Single swaps in a minibinder designed against a histidine kinase domain protein

The target was a signal transduction histidine kinase dimerisation/phosphoacceptor domain-containing protein from Actinoallomurus iriomotensis.

Target sequence: MDDNRHQGQELAPQLVTELSHALRTPLTSILVYAWLLADNPRKNLSAEEVGFATGIHHAGSAILHQIDHILDREARRRHRRPRLRPGTAPA

Starting binder sequence: DSELLEIIRRIKNRTKNMKTNAEKMKERIERRIKYLKDDDDDDDDEEDIIKLLEVKIILLGAIEIIEELFDVLDEIEEEEEEEEEEDE

Modelled complex:
Amino acid sequence: MDDNRHQGQELAPQLVTELSHALRTPLTSILVYAWLLADNPRKNLSAEEVGFATGIHHAGSAILHQIDHILDREARRRHRRPRLRPGTAPA
Amino acid sequence: DSELLEIIRRIKNRTKNMKTNAEKMKERIERRIKYLKDDDDDDDDEEDIIKLLEVKIILLGAIEIIEELFDVLDEIEEEEEEEEEEDE
Repeated sequence: MDDNRHQGQELAPQLVTELSHALRTPLTSILVYAWLLADNPRKNLSAEEVGFATGIHHAGSAILHQIDHILDREARRRHRRPRLRPGTAPA
Repeated sequence: DSELLEIIRRIKNRTKNMKTNAEKMKERIERRIKYLKDDDDDDDDEEDIIKLLEVKIILLGAIEIIEELFDVLDEIEEEEEEEEEEDE
């Protein structure tokens, strides 16, 4: 009666795809809003206020990079899948 | 997978930082609007207030989307946690 951590077969392909799709659309919208604020077109925001908007944009960009990294790792894992040899099947 | 759960939690923490920055900006904008409204001088305060209200509207749009992002991350985290509990 052990934890079945070794059955770490990932649900990852579907979850990774869902994560990417579900997060990218709102993140893109956030980046647009943060960019508009940070651009300060009315020149009425202080450096500190622009700094907060820049912080939002930077964090959103970091999240998009993390999502891209996850997708790239999943693609690489599929490429390097090990194969079992015929003579090593357990009884 | 616990690695995926950790990545989800890191994204959630970055989203919390986004929300914090947006709320701090909102509080500063609201404070400036209140200060201008409480000032009885009537030079160009009204124009300055309108420009700040425009900024606030854009910021509220961003905040709404950040909150939606957080809700999505919560749902994904809960689903992943349930899978970790189902090793029975």

Every structure and binding outcome described here came from prediction, and none was measured.

The first variant put glutamate in place of Leu69, in the binder's second helix, and was predicted to bind far worse than the starting design. The leucine had rested against the target's Leu23 and Leu27, and with glutamate the complex could not be modelled reliably. A charge is costly to bury among leucines, which probably accounted for the loss.

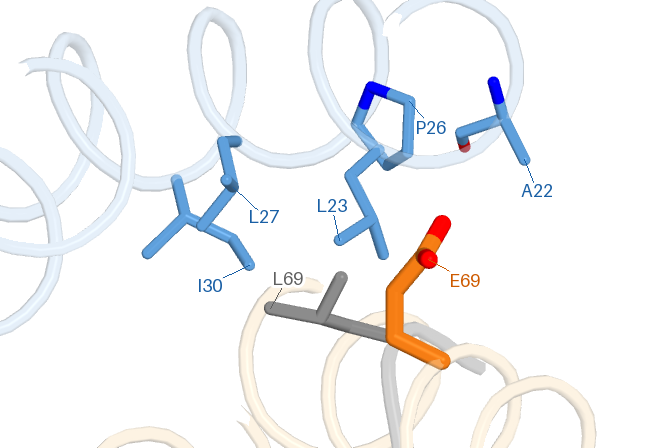
Glutamate (orange) in place of Leu69 (gray), with target residues including Leu23 and Leu27 in blue. Here and below, any dashes link polar atoms that lie close in one sampled model; a bond that most other predictions lack is treated as absent in the text.

Glycine in place of Leu52, also in the second helix, brought a large predicted loss. The leucine had only grazed the target's Asn44, yet the variant had no dependable binding arrangement. So marginal a contact explained little. Glycine favors helices poorly and may have weakened the binder's own fold.

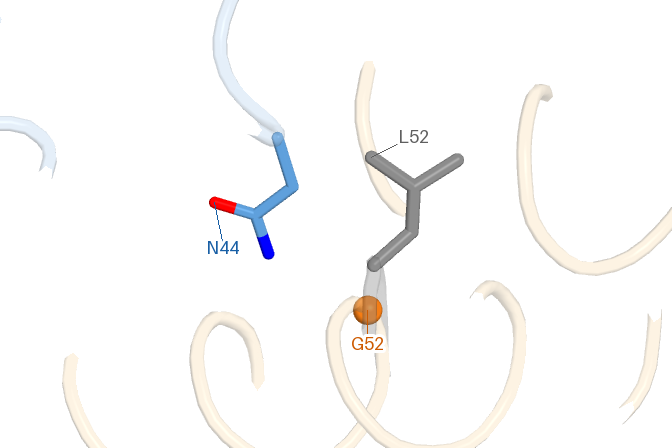
Glycine in place of Leu52, near the target's Asn44.

With serine in place of Ile58, predicted affinity decreased. From the second helix, the isoleucine had reached both Tyr33 and Leu37 of the target, whereas serine touched only Tyr33. A small polar side chain apparently covered too little of this hydrophobic patch.

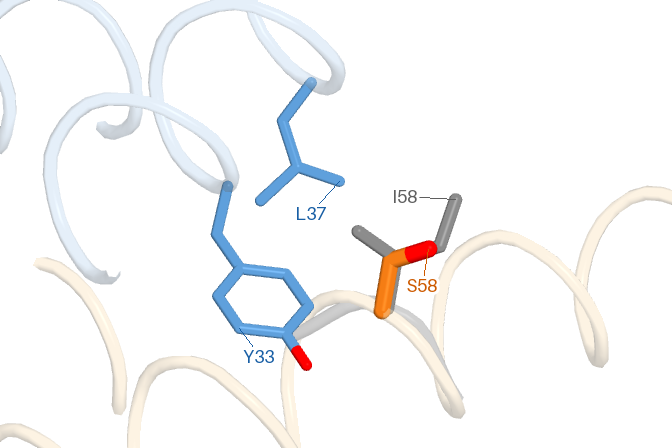
Serine in place of Ile58, beside the target's Tyr33 and Leu37.

Glutamine in place of Arg32, in the first helix, was expected to reduce affinity greatly. The arginine had lain against the target's Glu49, formed a salt bridge with it and donated a hydrogen bond to the backbone of the target's Asn44. The variant could not be placed with confidence, perhaps because the shorter, neutral glutamine could not serve both partners.

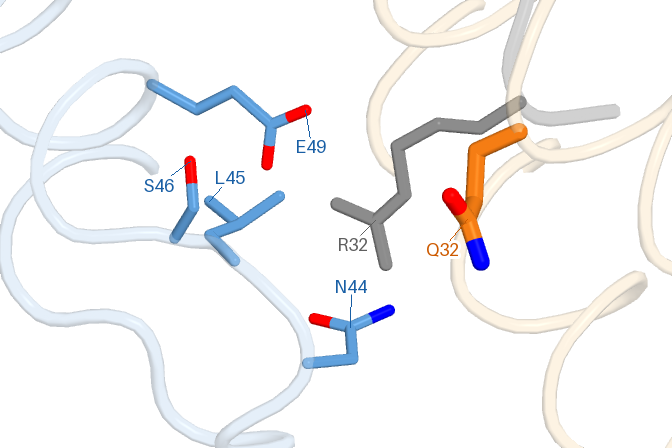
Glutamine in place of Arg32, laid onto the earlier design's pose, near the target's Asn44 and Glu49.

A variant with serine in place of Arg14, earlier in the same helix, was inferior by the score. Arginine had contacted the target's Ala62 and Ile63 and hydrogen-bonded to its Gln66. Serine kept only Ile63, and a new backbone hydrogen bond between the binder's Ile11 and the target's Gln66 did not compensate. The loss of side-chain length, positive charge or both may have been responsible.

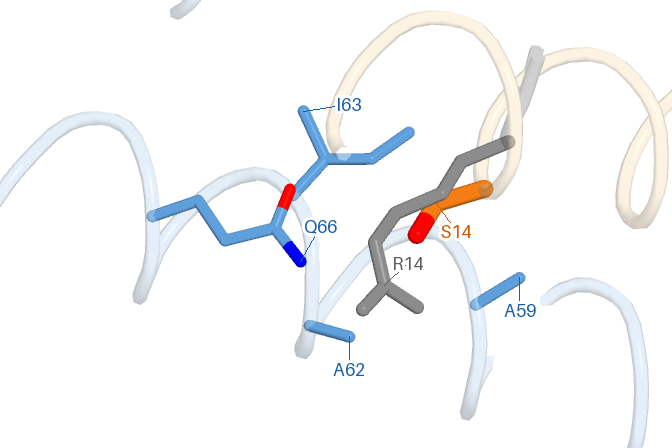
Serine in place of Arg14, facing the target's Ala62, Ile63 and Gln66.

Lysine in place of Ile7, near the start of the first helix, was predicted to bind worse. Both side chains lay against the target's Ile70, but lysine also brought a positive charge close to the target's Arg73, making repulsion a plausible cause. The starting sequence remained the working design.

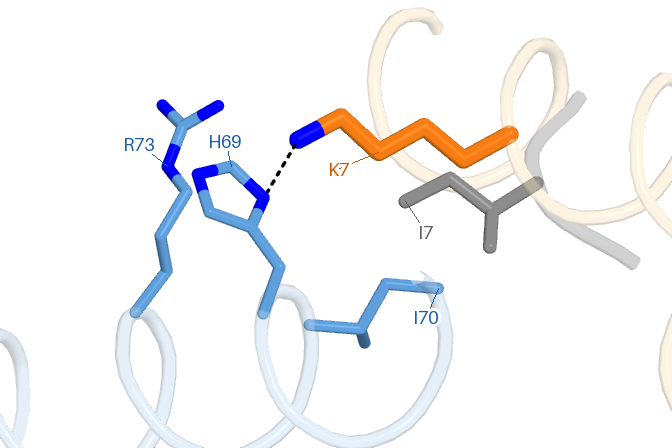
Lysine in place of Ile7, near the target's Ile70 and Arg73.

Threonine in place of Ile7 gave a predicted gain. Branched like isoleucine, but smaller and more polar, it kept the contact with the target's Ile70 without the charge that lysine had introduced. It made no new contact, and the binder's Met18 lost touch with the target's Ile30, so the contacts did not explain the improvement. This variant became the working design.

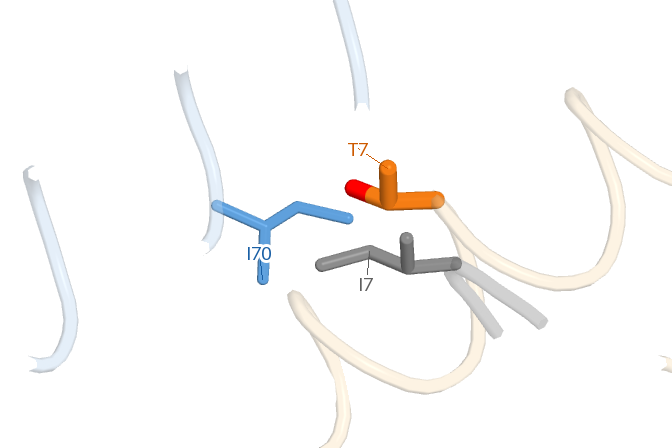
Threonine in place of Ile7, against the target's Ile70.

Predicted affinity decreased sharply with serine in place of Ile29, in the first helix. The isoleucine had made only glancing contact with the target's Leu45 and Glu49, but no reliable complex emerged without it. Its hydrophobic bulk may have supported the pairing of the binder's helices or the neighboring residues that met the target.

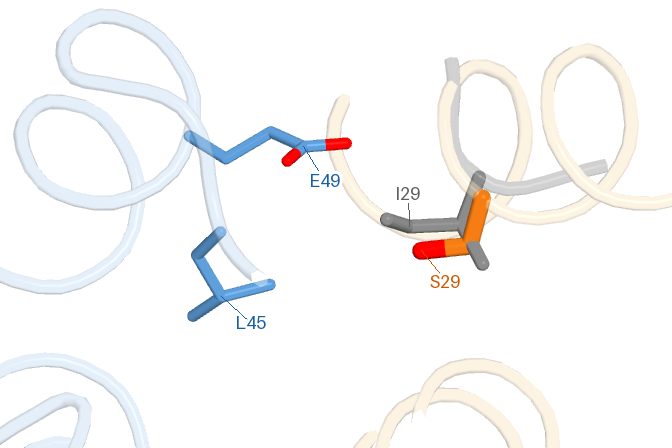
Serine in place of Ile29, near the target's Leu45 and Glu49.

Glutamate in place of Ile65, in the second helix, was expected to enhance affinity greatly. Isoleucine had contacted the target's Pro26, Ile30 and Tyr33, and glutamate kept these and added Ser29. Nearby, the binder's Glu68 and Leu69 both reached the target's Pro26, and Leu69 exchanged the target's Leu27 for Ile30. No salt bridge appeared, so removing the branched isoleucine may simply have let the helix settle more favorably. The swap joined Thr7 in the working design.

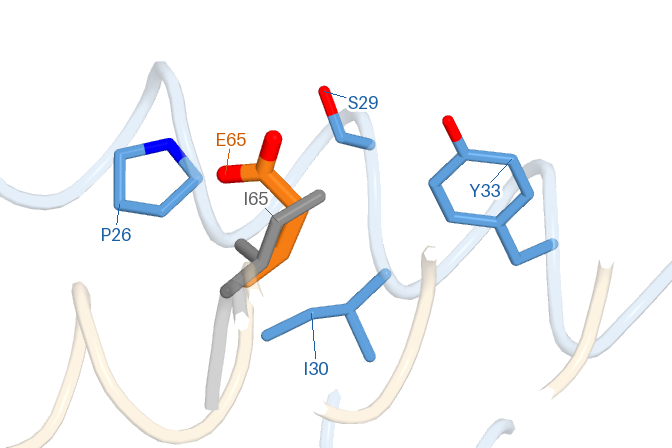
Glutamate in place of Ile65, among the target's Pro26, Ser29, Ile30 and Tyr33.

Arginine in place of Ile76, further along the second helix, led to a predicted loss. Isoleucine had touched the target's Leu19 and Leu23, while arginine kept only Leu19. The binder's Arg32 also lost its packing against the target's Glu49, as did its Glu65 against the target's Tyr33. A long, charged side chain seemed a poor match for the two leucines.

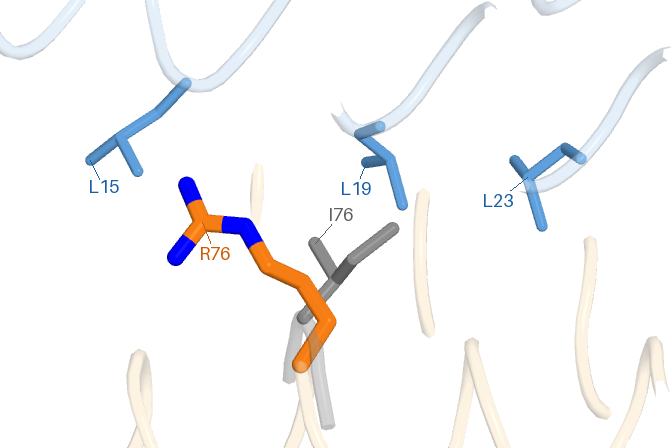
Arginine in place of Ile76, beside the target's Leu19 and Leu23.

Serine in place of Asp42 left predicted affinity essentially unchanged. This position lay in the acidic loop between the binder's helices, and neither side chain made a lasting contact with the target. The working design kept its aspartate.

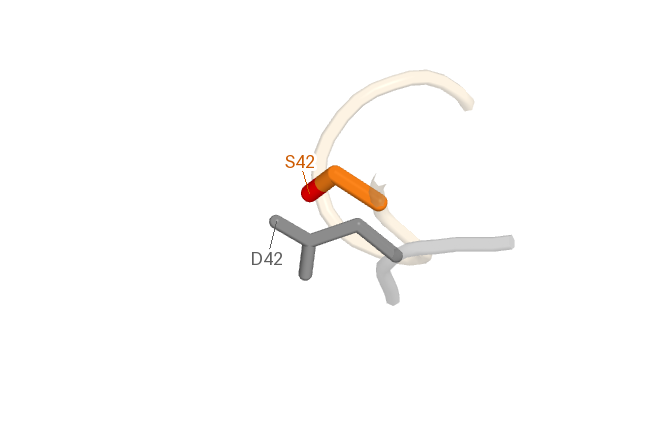
Serine in place of Asp42, with no target residue close enough to be drawn.

The variant with methionine in place of Ile58 was level with the working design by the score and was not retained. Methionine preserved the contacts with the target's Tyr33 and Leu37 and extended to its Leu36. The binder's Val55 gained the target's Leu37, while its Glu65 lost the target's Tyr33. Together with the earlier serine, this suggested that the site needed a sizeable hydrophobic side chain but was flexible about shape.

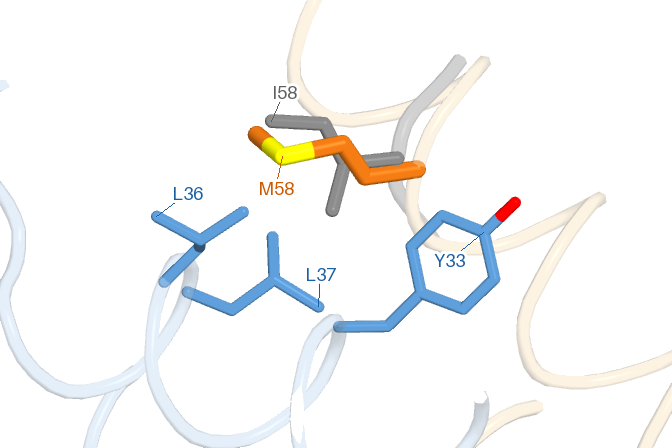
Methionine in place of Ile58, beside the target's Tyr33, Leu36 and Leu37.

Alanine in place of Glu65 was predicted to bind about as well as the working design. It touched the target's Pro26 and Ile30 but gave up Ser29 and Tyr33. Neither those contacts nor the negative charge therefore seemed necessary, which supported the inference that the earlier gain came from removing isoleucine. Glu65 stayed.

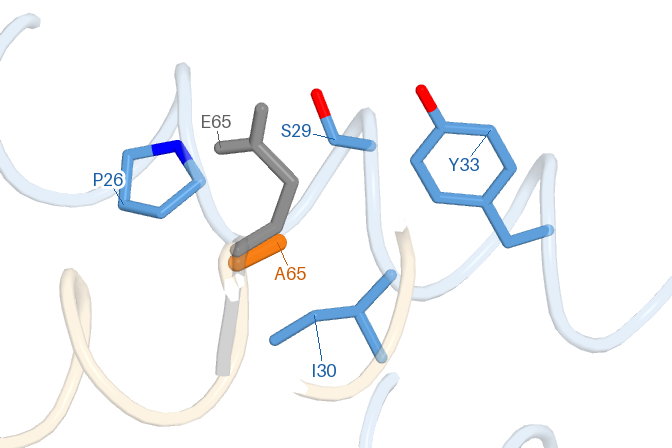
Alanine in place of Glu65, near the target's Pro26, Ser29, Ile30 and Tyr33.

Isoleucine in place of Val72, in the second helix, produced neither a predicted gain nor a loss. Both residues rested on the target's Ala22 and Leu23. The extra carbon found no new partner, and valine was kept.

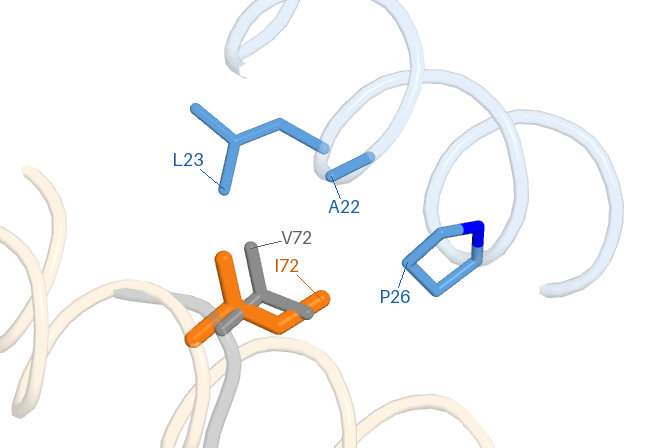
Isoleucine in place of Val72, against the target's Ala22 and Leu23.

With lysine in place of Arg14, predicted affinity held steady. In the working design, arginine contacted the target's Ala59, Ala62 and Ile63, whereas lysine touched only Ile63. Serine had been left with that same contact and fared worse, albeit in the starting design, so the contacts did not distinguish them. Lysine's length or positive charge may have made the difference. The swap was not carried forward.

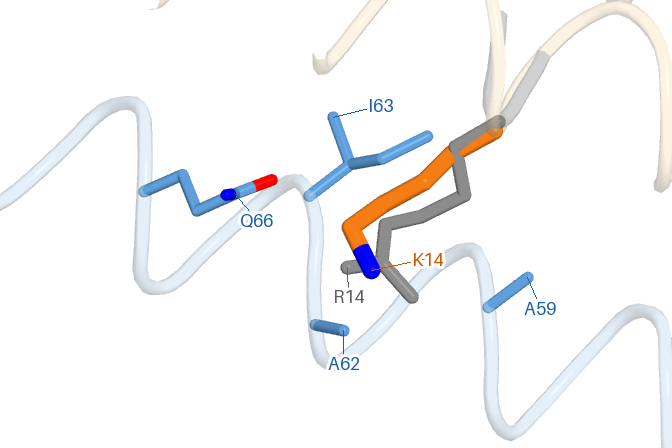
Lysine in place of Arg14, facing the target's Ala59, Ala62, Ile63 and Gln66.

Isoleucine in place of the binder's Ala22, midway along the first helix, was far inferior by the score. Alanine had only brushed the target's Ile56, and isoleucine pressed against it more fully. However, packing was lost between the binder's Arg28, Arg32 and Glu65 and the target's Glu48, Glu49 and Tyr33, respectively, although Arg28 gained a salt bridge with Glu49. The larger side chain may have acted as a wedge, disturbing the fit beyond its own site.

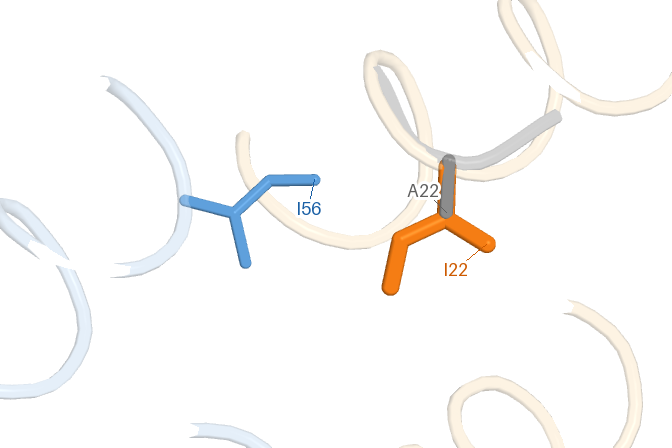
Isoleucine in place of the binder's Ala22, against the target's Ile56.

Asparagine in place of Glu65 was expected to leave affinity much the same. It retained the target's Pro26, Ser29 and Ile30 but not Tyr33, and the binder's Arg32 lost its packing against the target's Glu49. Acidic, neutral polar and small side chains thus performed alike here, and all three lacked isoleucine's branching next to the backbone. The working design again kept glutamate.

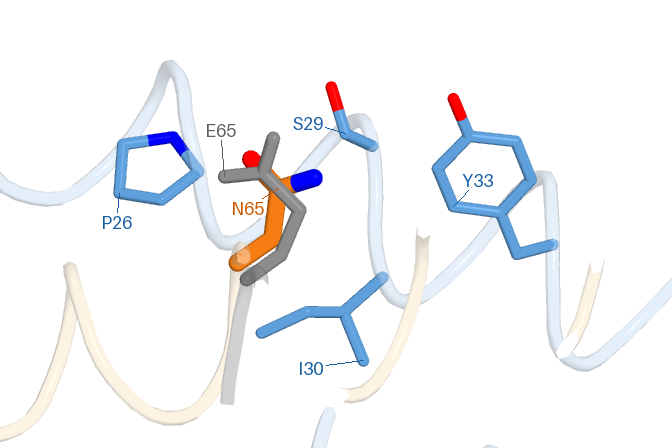
Asparagine in place of Glu65, near the target's Pro26, Ser29, Ile30 and Tyr33.

A large predicted loss followed the swap to arginine in place of Met25, in the first helix. Methionine had nestled among the target's Leu37, Leu45, Glu49 and Phe52, and with arginine the binder's position became uncertain. Despite the nearby glutamate, this pocket was mostly hydrophobic and probably could not accommodate a large charged group.

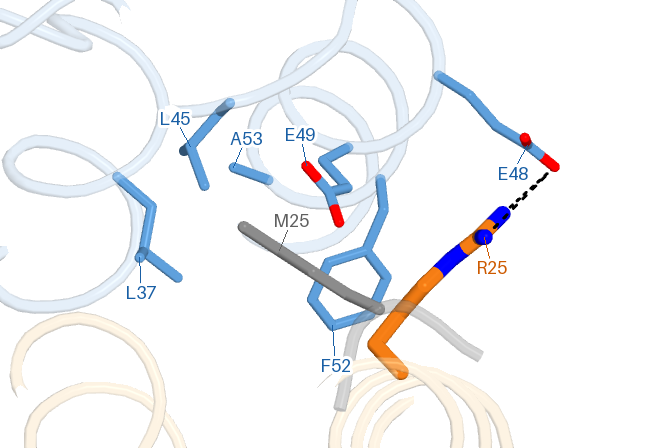
Arginine in place of Met25, among the target's Leu37, Leu45, Glu49 and Phe52.

Leucine in place of Lys24, the adjacent position, made no appreciable difference to predicted affinity. Both side chains lay against the target's Phe52. The hydrocarbon part of lysine presumably covered the ring as usefully as leucine did, and lysine was kept.

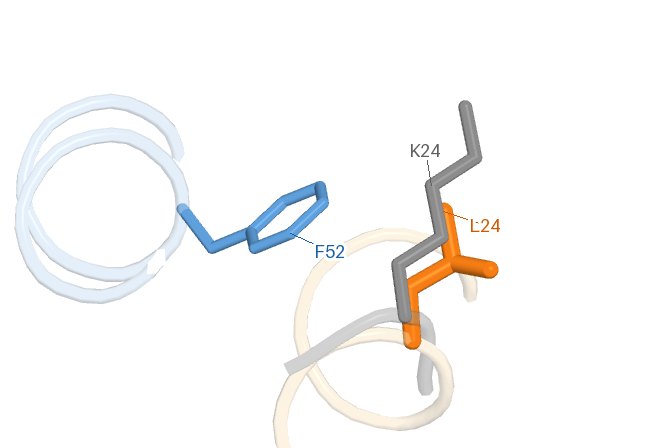
Leucine in place of Lys24, against the target's Phe52.

The best design overall carried two swaps, threonine in place of Ile7 and glutamate in place of Ile65. It was predicted to bind far better than the starting design, and its interface was modelled with confidence.

Final binder sequence: DSELLETIRRIKNRTKNMKTNAEKMKERIERRIKYLKDDDDDDDDEEDIIKLLEVKIILLGAIEEIEELFDVLDEIEEEEEEEEEEDE

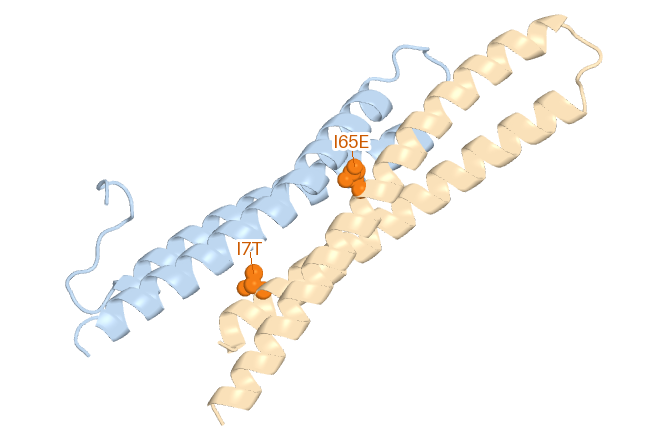
The final complex, with the target in pale blue, the binder in pale orange and the swapped side chains, Thr7 and Glu65, as orange spheres.

Taken together, the predictions favored a binder whose two helices covered the target's hydrophobic surface with uncharged side chains. These included methionine at binder position 25 for the pocket around the target's Leu37, Leu45 and Phe52, and isoleucine or methionine at 58 for the target's Tyr33 and Leu37. Leucine at 69, valine or isoleucine at 72 and isoleucine at 76 suited the patch around the target's Leu23. Among charged residues, the predictions favored arginine at binder position 32, paired with the target's Glu49 and the backbone of Asn44, and a long basic side chain at 14, beside the target's Ile63. Threonine was preferred at binder position 7, and glutamate, alanine or asparagine rather than isoleucine at 65, while positions 24 and 42 tolerated the swaps tried.

The predictions disfavored charge at binder positions 25, 69 and 76, lysine at 7 near the target's Arg73, serine at 14 or 58, and added bulk at 22, where alanine fitted against the target's Ile56. They also argued against stripping the hydrophobic side chains from the binder's Ile29 and Leu52, which scarcely met the target but may have held the binder in shape.